Interviewer: The target is the ATPase AAA-type core domain-containing protein from Fundidesulfovibrio magnetotacticus.

Target sequence: MHLHPSAQVHVVETLAYLLKMNHKVVITTHSPFILYVINNLIQAHIAYDGNPPEGEFSINPDHVAAYCMGADEPDIVDKDTKLLKLDEIDNVLDAIGREFYDLMNRDIRKHG

Starting minibinder: SNPAAELYEPISEKEKQAIIAFMEKNGFKVKRVEPNGELIEIVFELELGGHELELWVEKMKKGKPASLELIYDPFPSQ

In silico complex, binder last:
């Protein structure tokens, strides 16, 4: 079951609000959509130099740590861009899918 | 005394209720509220199955930077 994308946007905006109110926030998620939304808010911080327009949210990347479980390089914060390295996420998901496909194909070949 | 008091400060009841109300509006439930001396940690979880999103919230003391730690797990839970 998927959380609706607008609800995931609201979750990330809540995180941004908590950070603006000076909280320590720890989040664990299985949803890659959360990562894409966080990246948008980091980009907003960069674009507005930390001062987004009224009613808009941003996340300061200087205080973000992010890790992908199962990755060869689990730290997914790009030191140059300050964005999350989403191609590392895509690579992990692709590798998982390829592993599953390889196992299915080996099973099929046993009949041949 | 409480070593965490050097980094964090208590949230007000109004702040606590506002955070809980907003998270519940977005499909979370309070999993637990853990006191730590005068401090409170609030743990949320998603109510809908298939994905678990846990948030730990603690207010930073003035002059200490806010922080976000994200742990992405691409594997389904067992």
């Amino acid at each position: 079951m998927h959380l609706h994308p607008s609800a995931q946007v609201h979750v990330v905006e809540t995180l941004a609000y908590l950070l603006k109110m000076n909280h320590k926030v720890v989040i664990t998620t299985h949803s890659p959509f959360i990562l894409y939304v966080i990246n948008n808010l980091i980009q907003a911080h960069i674009a507005y130099d930390g001062n987004p327009p009224e009613g808009e949210f941003s996340i300061n990347p200087d205080h973000v740590a992010a890790y992908c479980m199962g990755a060869d390089e689990p730290d997914i914060v790009d030191k140059d861009t300050k964005l999350l390295k989403l191609d590392e996420i895509d690579n992990v998901l692709d590798a998982i899918g390829r592993e599953f496909y390889d196992l299915m194909n080996r099973d099929i070949r046993k009949h041949g | 005394s409480n070593p965490a008091a050097e980094l964090y400060e208590p949230i007000s009841e109004k702040e606590k209720q506002a955070i809980i109300a907003f998270m519940e509006k977005n499909g979370f439930k309070v999993k637990r509220v853990e006191p730590n001396g005068e401090l409170i940690e609030i743990v949320f979880e998603l109510e809908l199955g298939g994905h678990e999103l846990e948030l730990w919230v603690e207010k930073m003391k003035k002059g200490k930077p806010a922080s976000l730690e994200l742990i992405y797990d691409p594997f389904p839970s067992q």

Designer: Every structure and binding verdict here is computed rather than measured.

Interviewer: Would changing the binder's leucine 53 to glycine and leucine 70 to arginine beat the starting design?

Designer: Probably not; it is predicted to fall far short. Both strand leucines touch the target's Ile27, and Leu70 also meets Leu35 and Ile38. No reliable complex emerges. Removing a side chain and burying a charge could each be responsible.

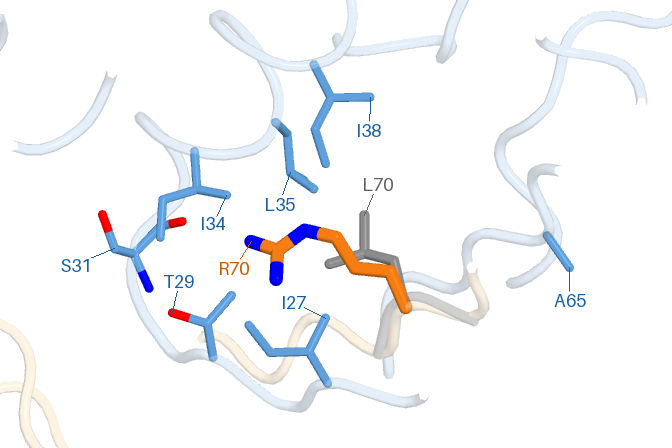
Leucine 70 to arginine near target Ile27, Leu35 and Ile38, with the old side chain gray, the new one orange and target residues blue. The close-ups each come from a single predicted structure, whose polar contacts are dashed; the text follows the consensus of the predictions, so the two can differ.

Interviewer: How would you rate glutamate 58 to leucine: better, worse or a tie?

Designer: Much worse, by prediction. This strand residue pairs its backbone with the target's Lys24, and the variant has no dependable placement. Leucine can form the same bond, so the contacts don't explain it.

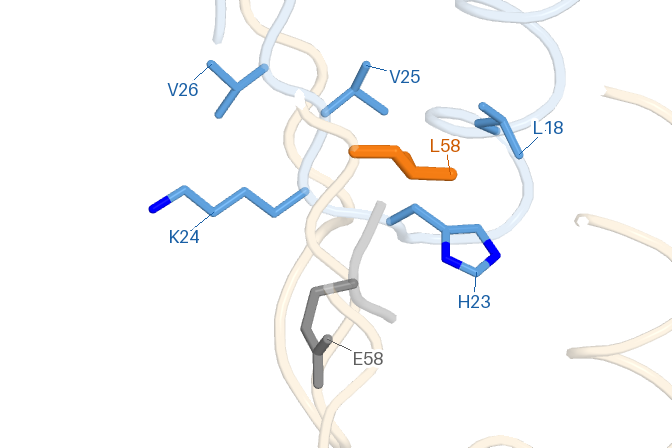
Glutamate 58 to leucine, laid onto the earlier pose, near target His23 and Lys24.

Interviewer: Is methionine 60 to aspartate worth making for tighter binding?

Designer: No, it is expected to bind worse. This loop methionine lies against the target's Asn22, His23 and Lys24, with a backbone bond to Asn22. Aspartate keeps no lasting contact, perhaps being too short and polar.

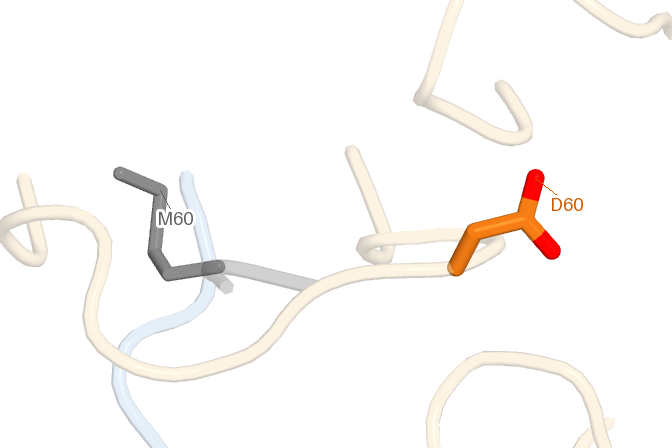
Methionine 60 to aspartate, with the old binder laid onto the new pose.

Interviewer: Does binding drop with tyrosine 72 to glutamate?

Designer: Yes, predicted binding drops. The strand tyrosine nestles among the target's Thr29 through Pro32, Leu35, Cys68 and Ile89. Glutamate keeps the backbone bonds but lies against only Leu35 and Cys68, suggesting the ring's breadth matters.

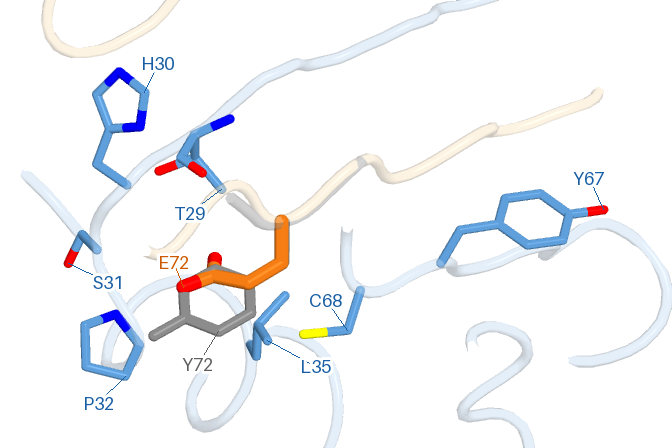
Tyrosine 72 to glutamate near target Pro32, Leu35 and Cys68.

Interviewer: Does lysine 61 to phenylalanine tend to improve or spoil binding?

Designer: It tends to spoil it in the predictions. The loop lysine only grazes the target's Asn22, and phenylalanine finds no steady partner. Binder Tyr8 leaves target Lys24, but the cause is unclear.

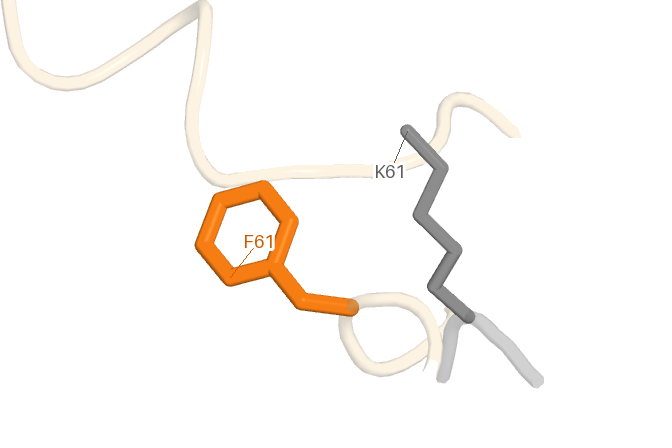
Lysine 61 to phenylalanine, with no target residue near enough to draw.

Interviewer: Would leucine 53 to tyrosine, alanine 66 to arginine and leucine 68 to proline together beat the starting design?

Designer: Probably not; predicted binding is far poorer, with no trustworthy pose. Leu53 rests on the target's Ile27 and Thr29, and loop residue Ala66 against Leu19 and Asn22, so larger replacements may crowd them. Leu68 pairs with target His63 and Ala65, and proline lacks the backbone hydrogen that strand pairing uses. Any of these could matter.

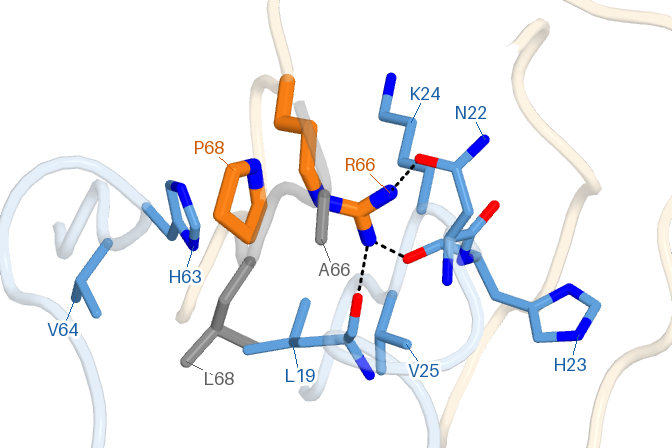
Leucine 68 to proline and alanine 66 to arginine near target Leu19, Asn22 and His63.

Interviewer: Better, worse or a tie for histidine 51 to leucine?

Designer: Predicted better, and it becomes the current lead. This strand histidine has no stable contact, whereas leucine reaches the target's Leu3, Gln8, Ser31 and Ile34, plausibly covering a partly greasy patch. Binder Asn26 and Glu52 also gain hydrogen bonds, to target His10 and His30 respectively.

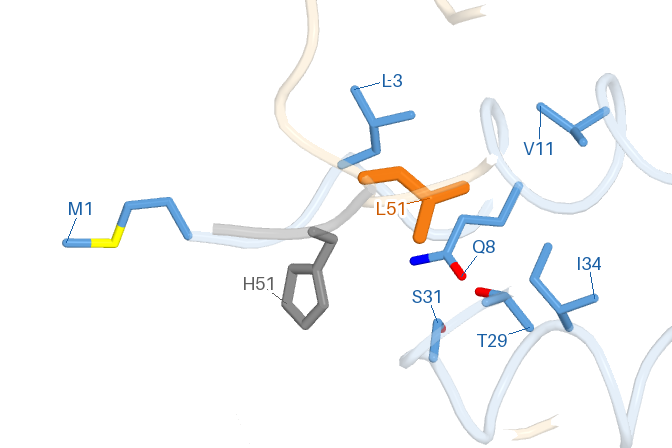
Histidine 51 to leucine near target Leu3, Gln8, Ser31 and Ile34.

Interviewer: Is leucine 68 to glutamate worth synthesizing?

Designer: No, it is expected to bind far worse. The strand leucine sits among the target's Leu19, Val25 and Val64. Glutamate keeps the backbone bonds but lies against Leu19 and Ile27, where burying a charge is probably costly.

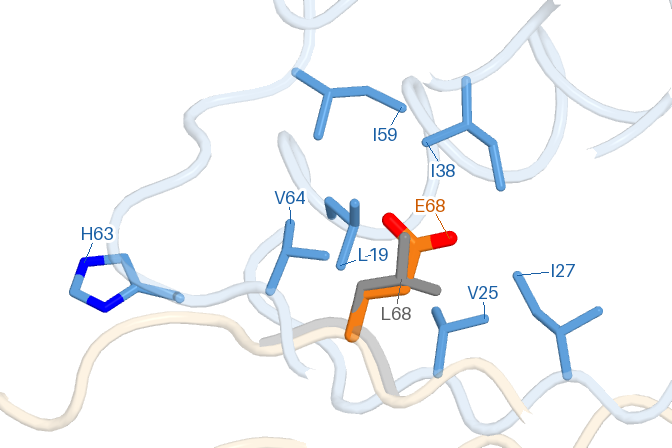
Leucine 68 to glutamate near target Leu19, Val25, Ile27 and Val64.

Interviewer: Take tryptophan 56 to glutamate, glutamate 58 to proline and aspartate 73 to asparagine. Does binding drop?

Designer: No, predicted binding climbs sharply, and all three join the current lead. All are strand positions. Glu56 gives up tryptophan's side-chain contact with the target's Val26 but keeps the backbone bond. Pro58 adds a backbone bond to target His23 and leans on Lys24. Asn73 meets target Thr29, His30 and Met69 as aspartate does. No single change can take the credit.

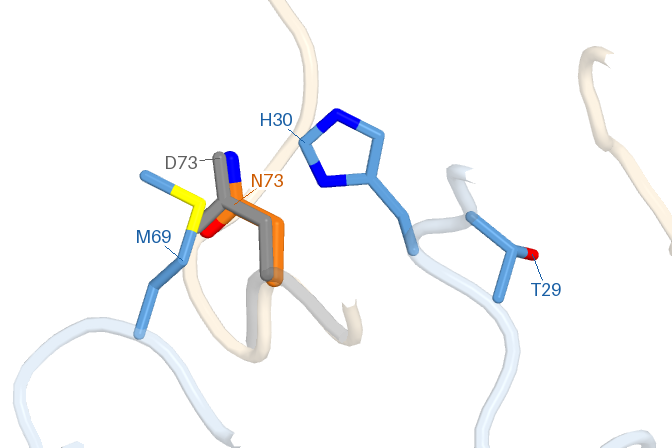
Aspartate 73 to asparagine near target Thr29, His30 and Met69.

Interviewer: Do leucine 51 to histidine and glutamate 56 to tryptophan improve or spoil things?

Designer: They spoil predicted binding badly. Position 51 trades contact with the target's Ala7 for a brush with Leu3, while tryptophan regains Val26. Pro58 and Asn73 remain, so they seem insufficient by themselves. We keep Leu51 and Glu56.

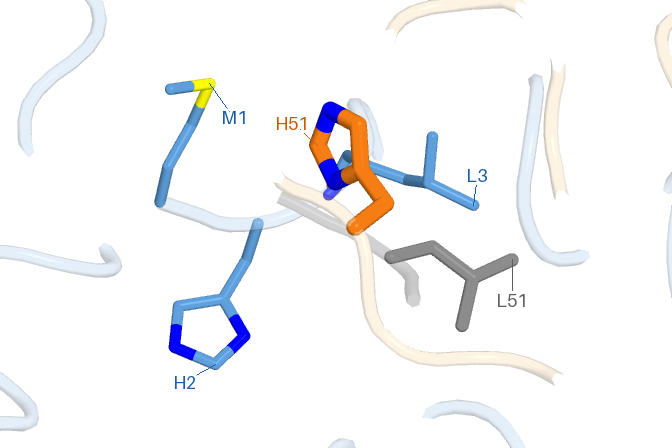
Leucine 51 to histidine near target Leu3, with the old binder laid onto the new pose.

Interviewer: Would leucine 55 to methionine with proline 58 to isoleucine beat the current lead?

Designer: Most likely, yes; the predictions favor it, and both carry forward. In the strand, methionine keeps the target's Val25 and Ile27 and adds Leu15, perhaps through its longer reach. Isoleucine retains only the backbone bond to target Lys24, though its branched shape suits strands. Either could help, and leucine's earlier result at 58 is evidently no general ban on hydrophobic residues.

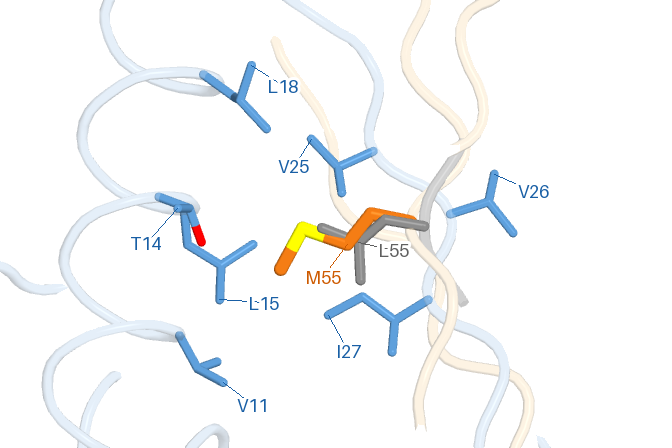
Leucine 55 to methionine near target Leu15, Val25 and Ile27.

Interviewer: How do you rate phenylalanine 22 to leucine, lysine 59 to arginine and glutamate 69 to isoleucine?

Designer: Worse, as modelled. In the helix, Leu22 still touches the target's Thr14 and Tyr17, and strand residue Arg59 adds hydrogen bonds to Met21 and His23. But its fellow strand residue Ile69 loses glutamate's salt bridge to target Lys24, a plausible though unisolated cause.

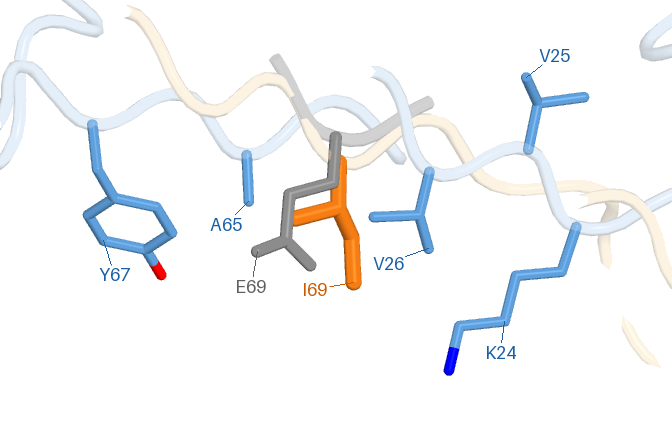
Glutamate 69 to isoleucine near target Lys24, Val26 and Tyr67.

Interviewer: Is proline 74 to glutamate worth making?

Designer: Probably not; predicted binding looks unchanged, so proline stays. It touches the target's Cys68, Met69, Val92 and Ile96 from a loop, while glutamate keeps only Cys68. Those extra contacts seem dispensable.

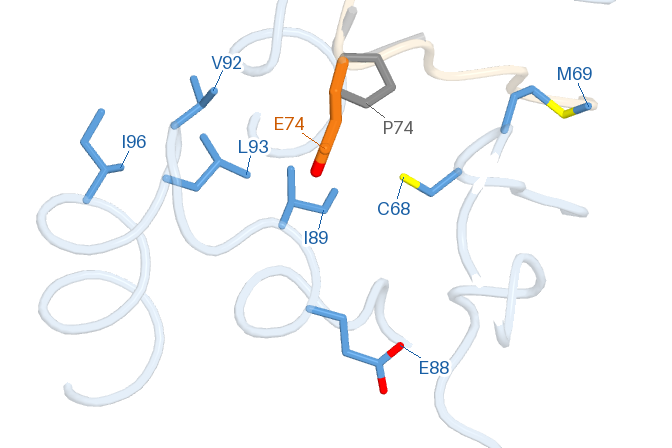
Proline 74 to glutamate near target Cys68, Met69, Val92 and Ile96.

Interviewer: Does binding fall with glutamate 52 to aspartate?

Designer: No, it holds steady in the prediction, and the current lead stands. Both strand residues bond to the target's Thr29 through their backbone, so side-chain length probably matters little.

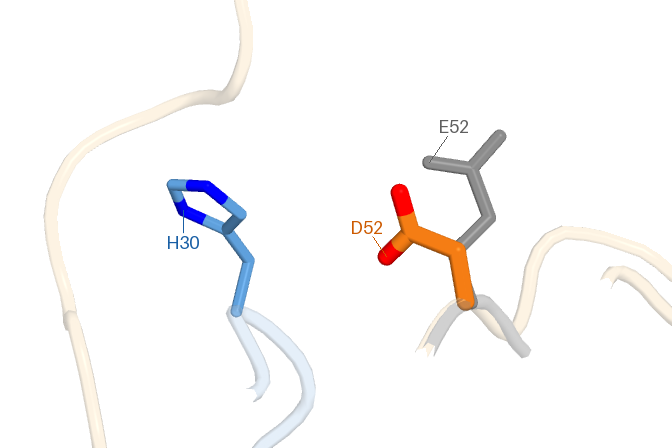
Glutamate 52 to aspartate near target His30.

Interviewer: Do leucine 51 to histidine, proline 65 to lysine and phenylalanine 75 to tyrosine help or harm?

Designer: Seemingly neither, by prediction, so none is kept. Position 51 swaps the target's Ile34 for Ser31. In the loops, Lys65 still touches target His63, and Tyr75 preserves contacts with His30 and Ile96. Leucine's earlier advantage at 51 apparently depends on context.

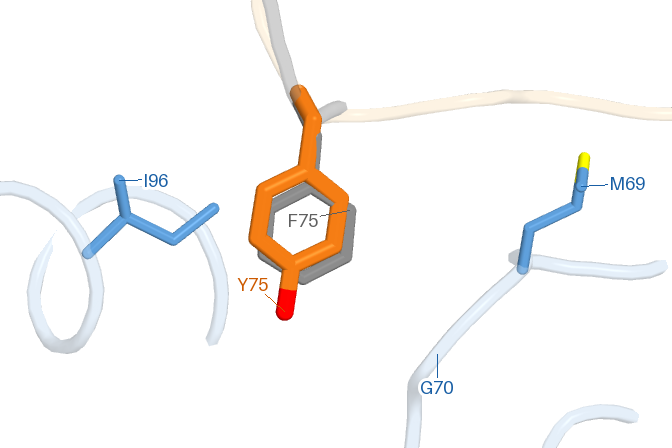
Phenylalanine 75 to tyrosine near target Met69 and Ile96.

Interviewer: Would glutamate 24 to arginine, glutamate 56 to tyrosine and asparagine 73 to aspartate beat the current lead?

Designer: Probably not; they are predicted to be even, and the lead stays. Helix position 24 has no consistent target contact either way. Tyr56 adds side-chain contact with the target's Val26, and Asp73 mirrors asparagine. So an aromatic at 56 can be tolerated, at least in this combination.

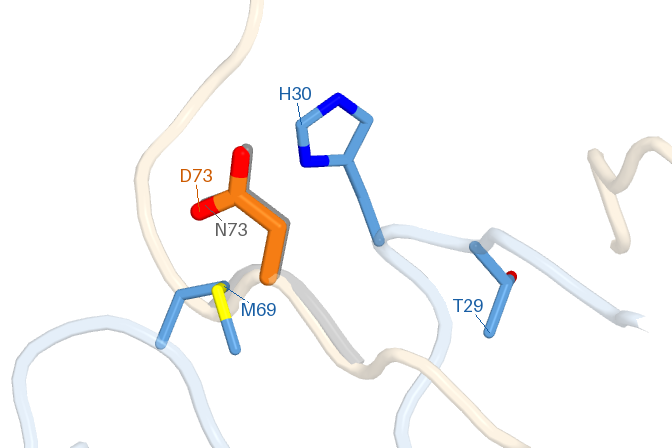
Asparagine 73 to aspartate near target Thr29, His30 and Met69.

Interviewer: What is your verdict on glutamate 69 to tyrosine, isoleucine 71 to tyrosine and serine 77 to asparagine?

Designer: Predicted worse. Both tyrosines keep their strand pairing and spread over the target's Val26, though position 71 leaves Met69. Near the tail, Asn77 gains a hydrogen bond to target His30. The salt bridge to target Lys24 disappears again, which points toward Glu69 without isolating it.

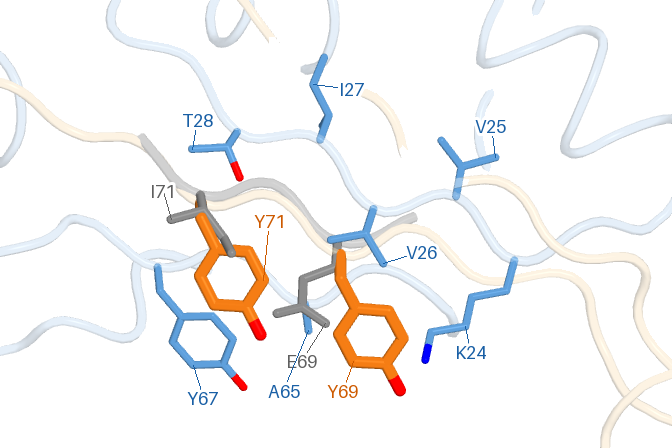
Glutamate 69 to tyrosine and isoleucine 71 to tyrosine near target Lys24, Val26 and Tyr67.

Interviewer: Is valine 57 to glutamine with proline 76 to histidine worth synthesizing?

Designer: No, expected binding is much weaker. The strand valine sits against the target's Leu18 and His23; glutamine hydrogen-bonds to His23 but abandons Leu18. Position 76 only skims target His30 either way, so the lost hydrophobic contact is the likelier cause.

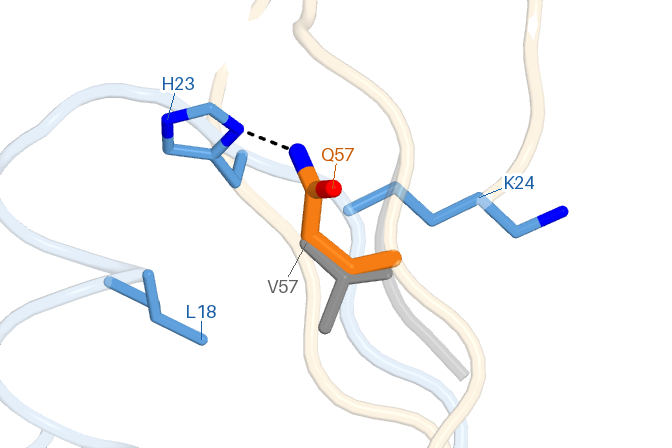
Valine 57 to glutamine near target Leu18 and His23.

Interviewer: Does binding drop with phenylalanine 22 to valine, methionine 23 to tyrosine and tyrosine 72 to tryptophan?

Designer: Yes, the prediction drops. In the helix, Val22 loses the target's Thr14 and Tyr17, and Tyr23 keeps Leu18 but loses Thr14. Trp72 reaches target Val92 and Leu93 while leaving Thr29 and Ser31. The loosened helix may be responsible, but the effects can't be separated.

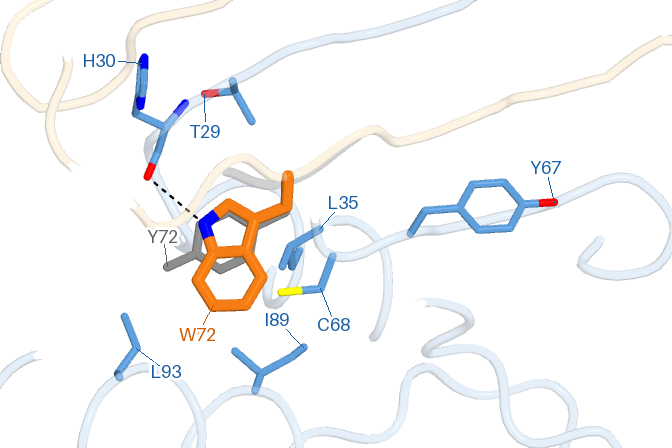
Tyrosine 72 to tryptophan near target Leu35, Ile89 and Leu93.

Interviewer: Which design is best overall?

Designer: The one carrying Leu51, Met55, Glu56, Ile58 and Asn73. Its modelled interface is confident, and it is predicted to bind far better than the start.

Its sequence: SNPAAELYEPISEKEKQAIIAFMEKNGFKVKRVEPNGELIEIVFELELGGLELEMEVIKMKKGKPASLELIYNPFPSQ

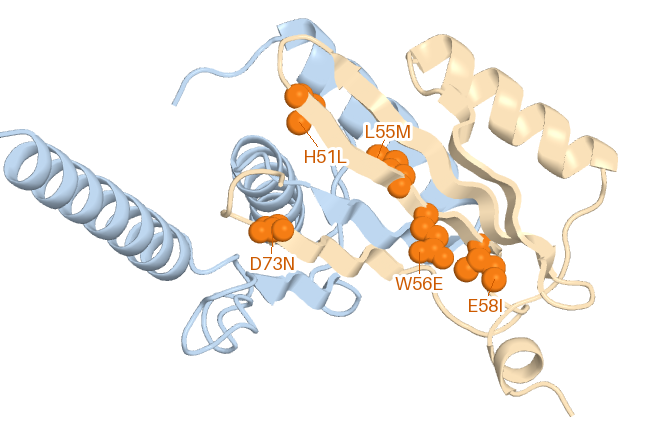
The final complex, target pale blue and binder pale orange, with side chains differing from the start as orange spheres.

Interviewer: What does this target want from a binder?

Designer: The predictions favor strand pairing backed by hydrophobic side chains. Binder residues 54 to 58 pair with the target's strand around Val26, while 67 to 73 run between that strand and the one around Tyr67.

They favor nonpolar residues at binder positions 53, 55, 57, 68 and 70, methionine at 60 and tyrosine at 72. Glutamate at 69 appears useful opposite target Lys24, as do Phe22 and Met23 against the target's helix around Thr14, though those were only changed in combinations. Leucine at 51 helps in some settings, and binder positions 52, 65 and 73 through 75 tolerate the replacements tried.

Avoid charges in the hydrophobic core, particularly at 68, and be wary of proline there or a polar residue at 57. Position 58 is hard to anticipate, and extra contacts alone don't guarantee better predicted binding.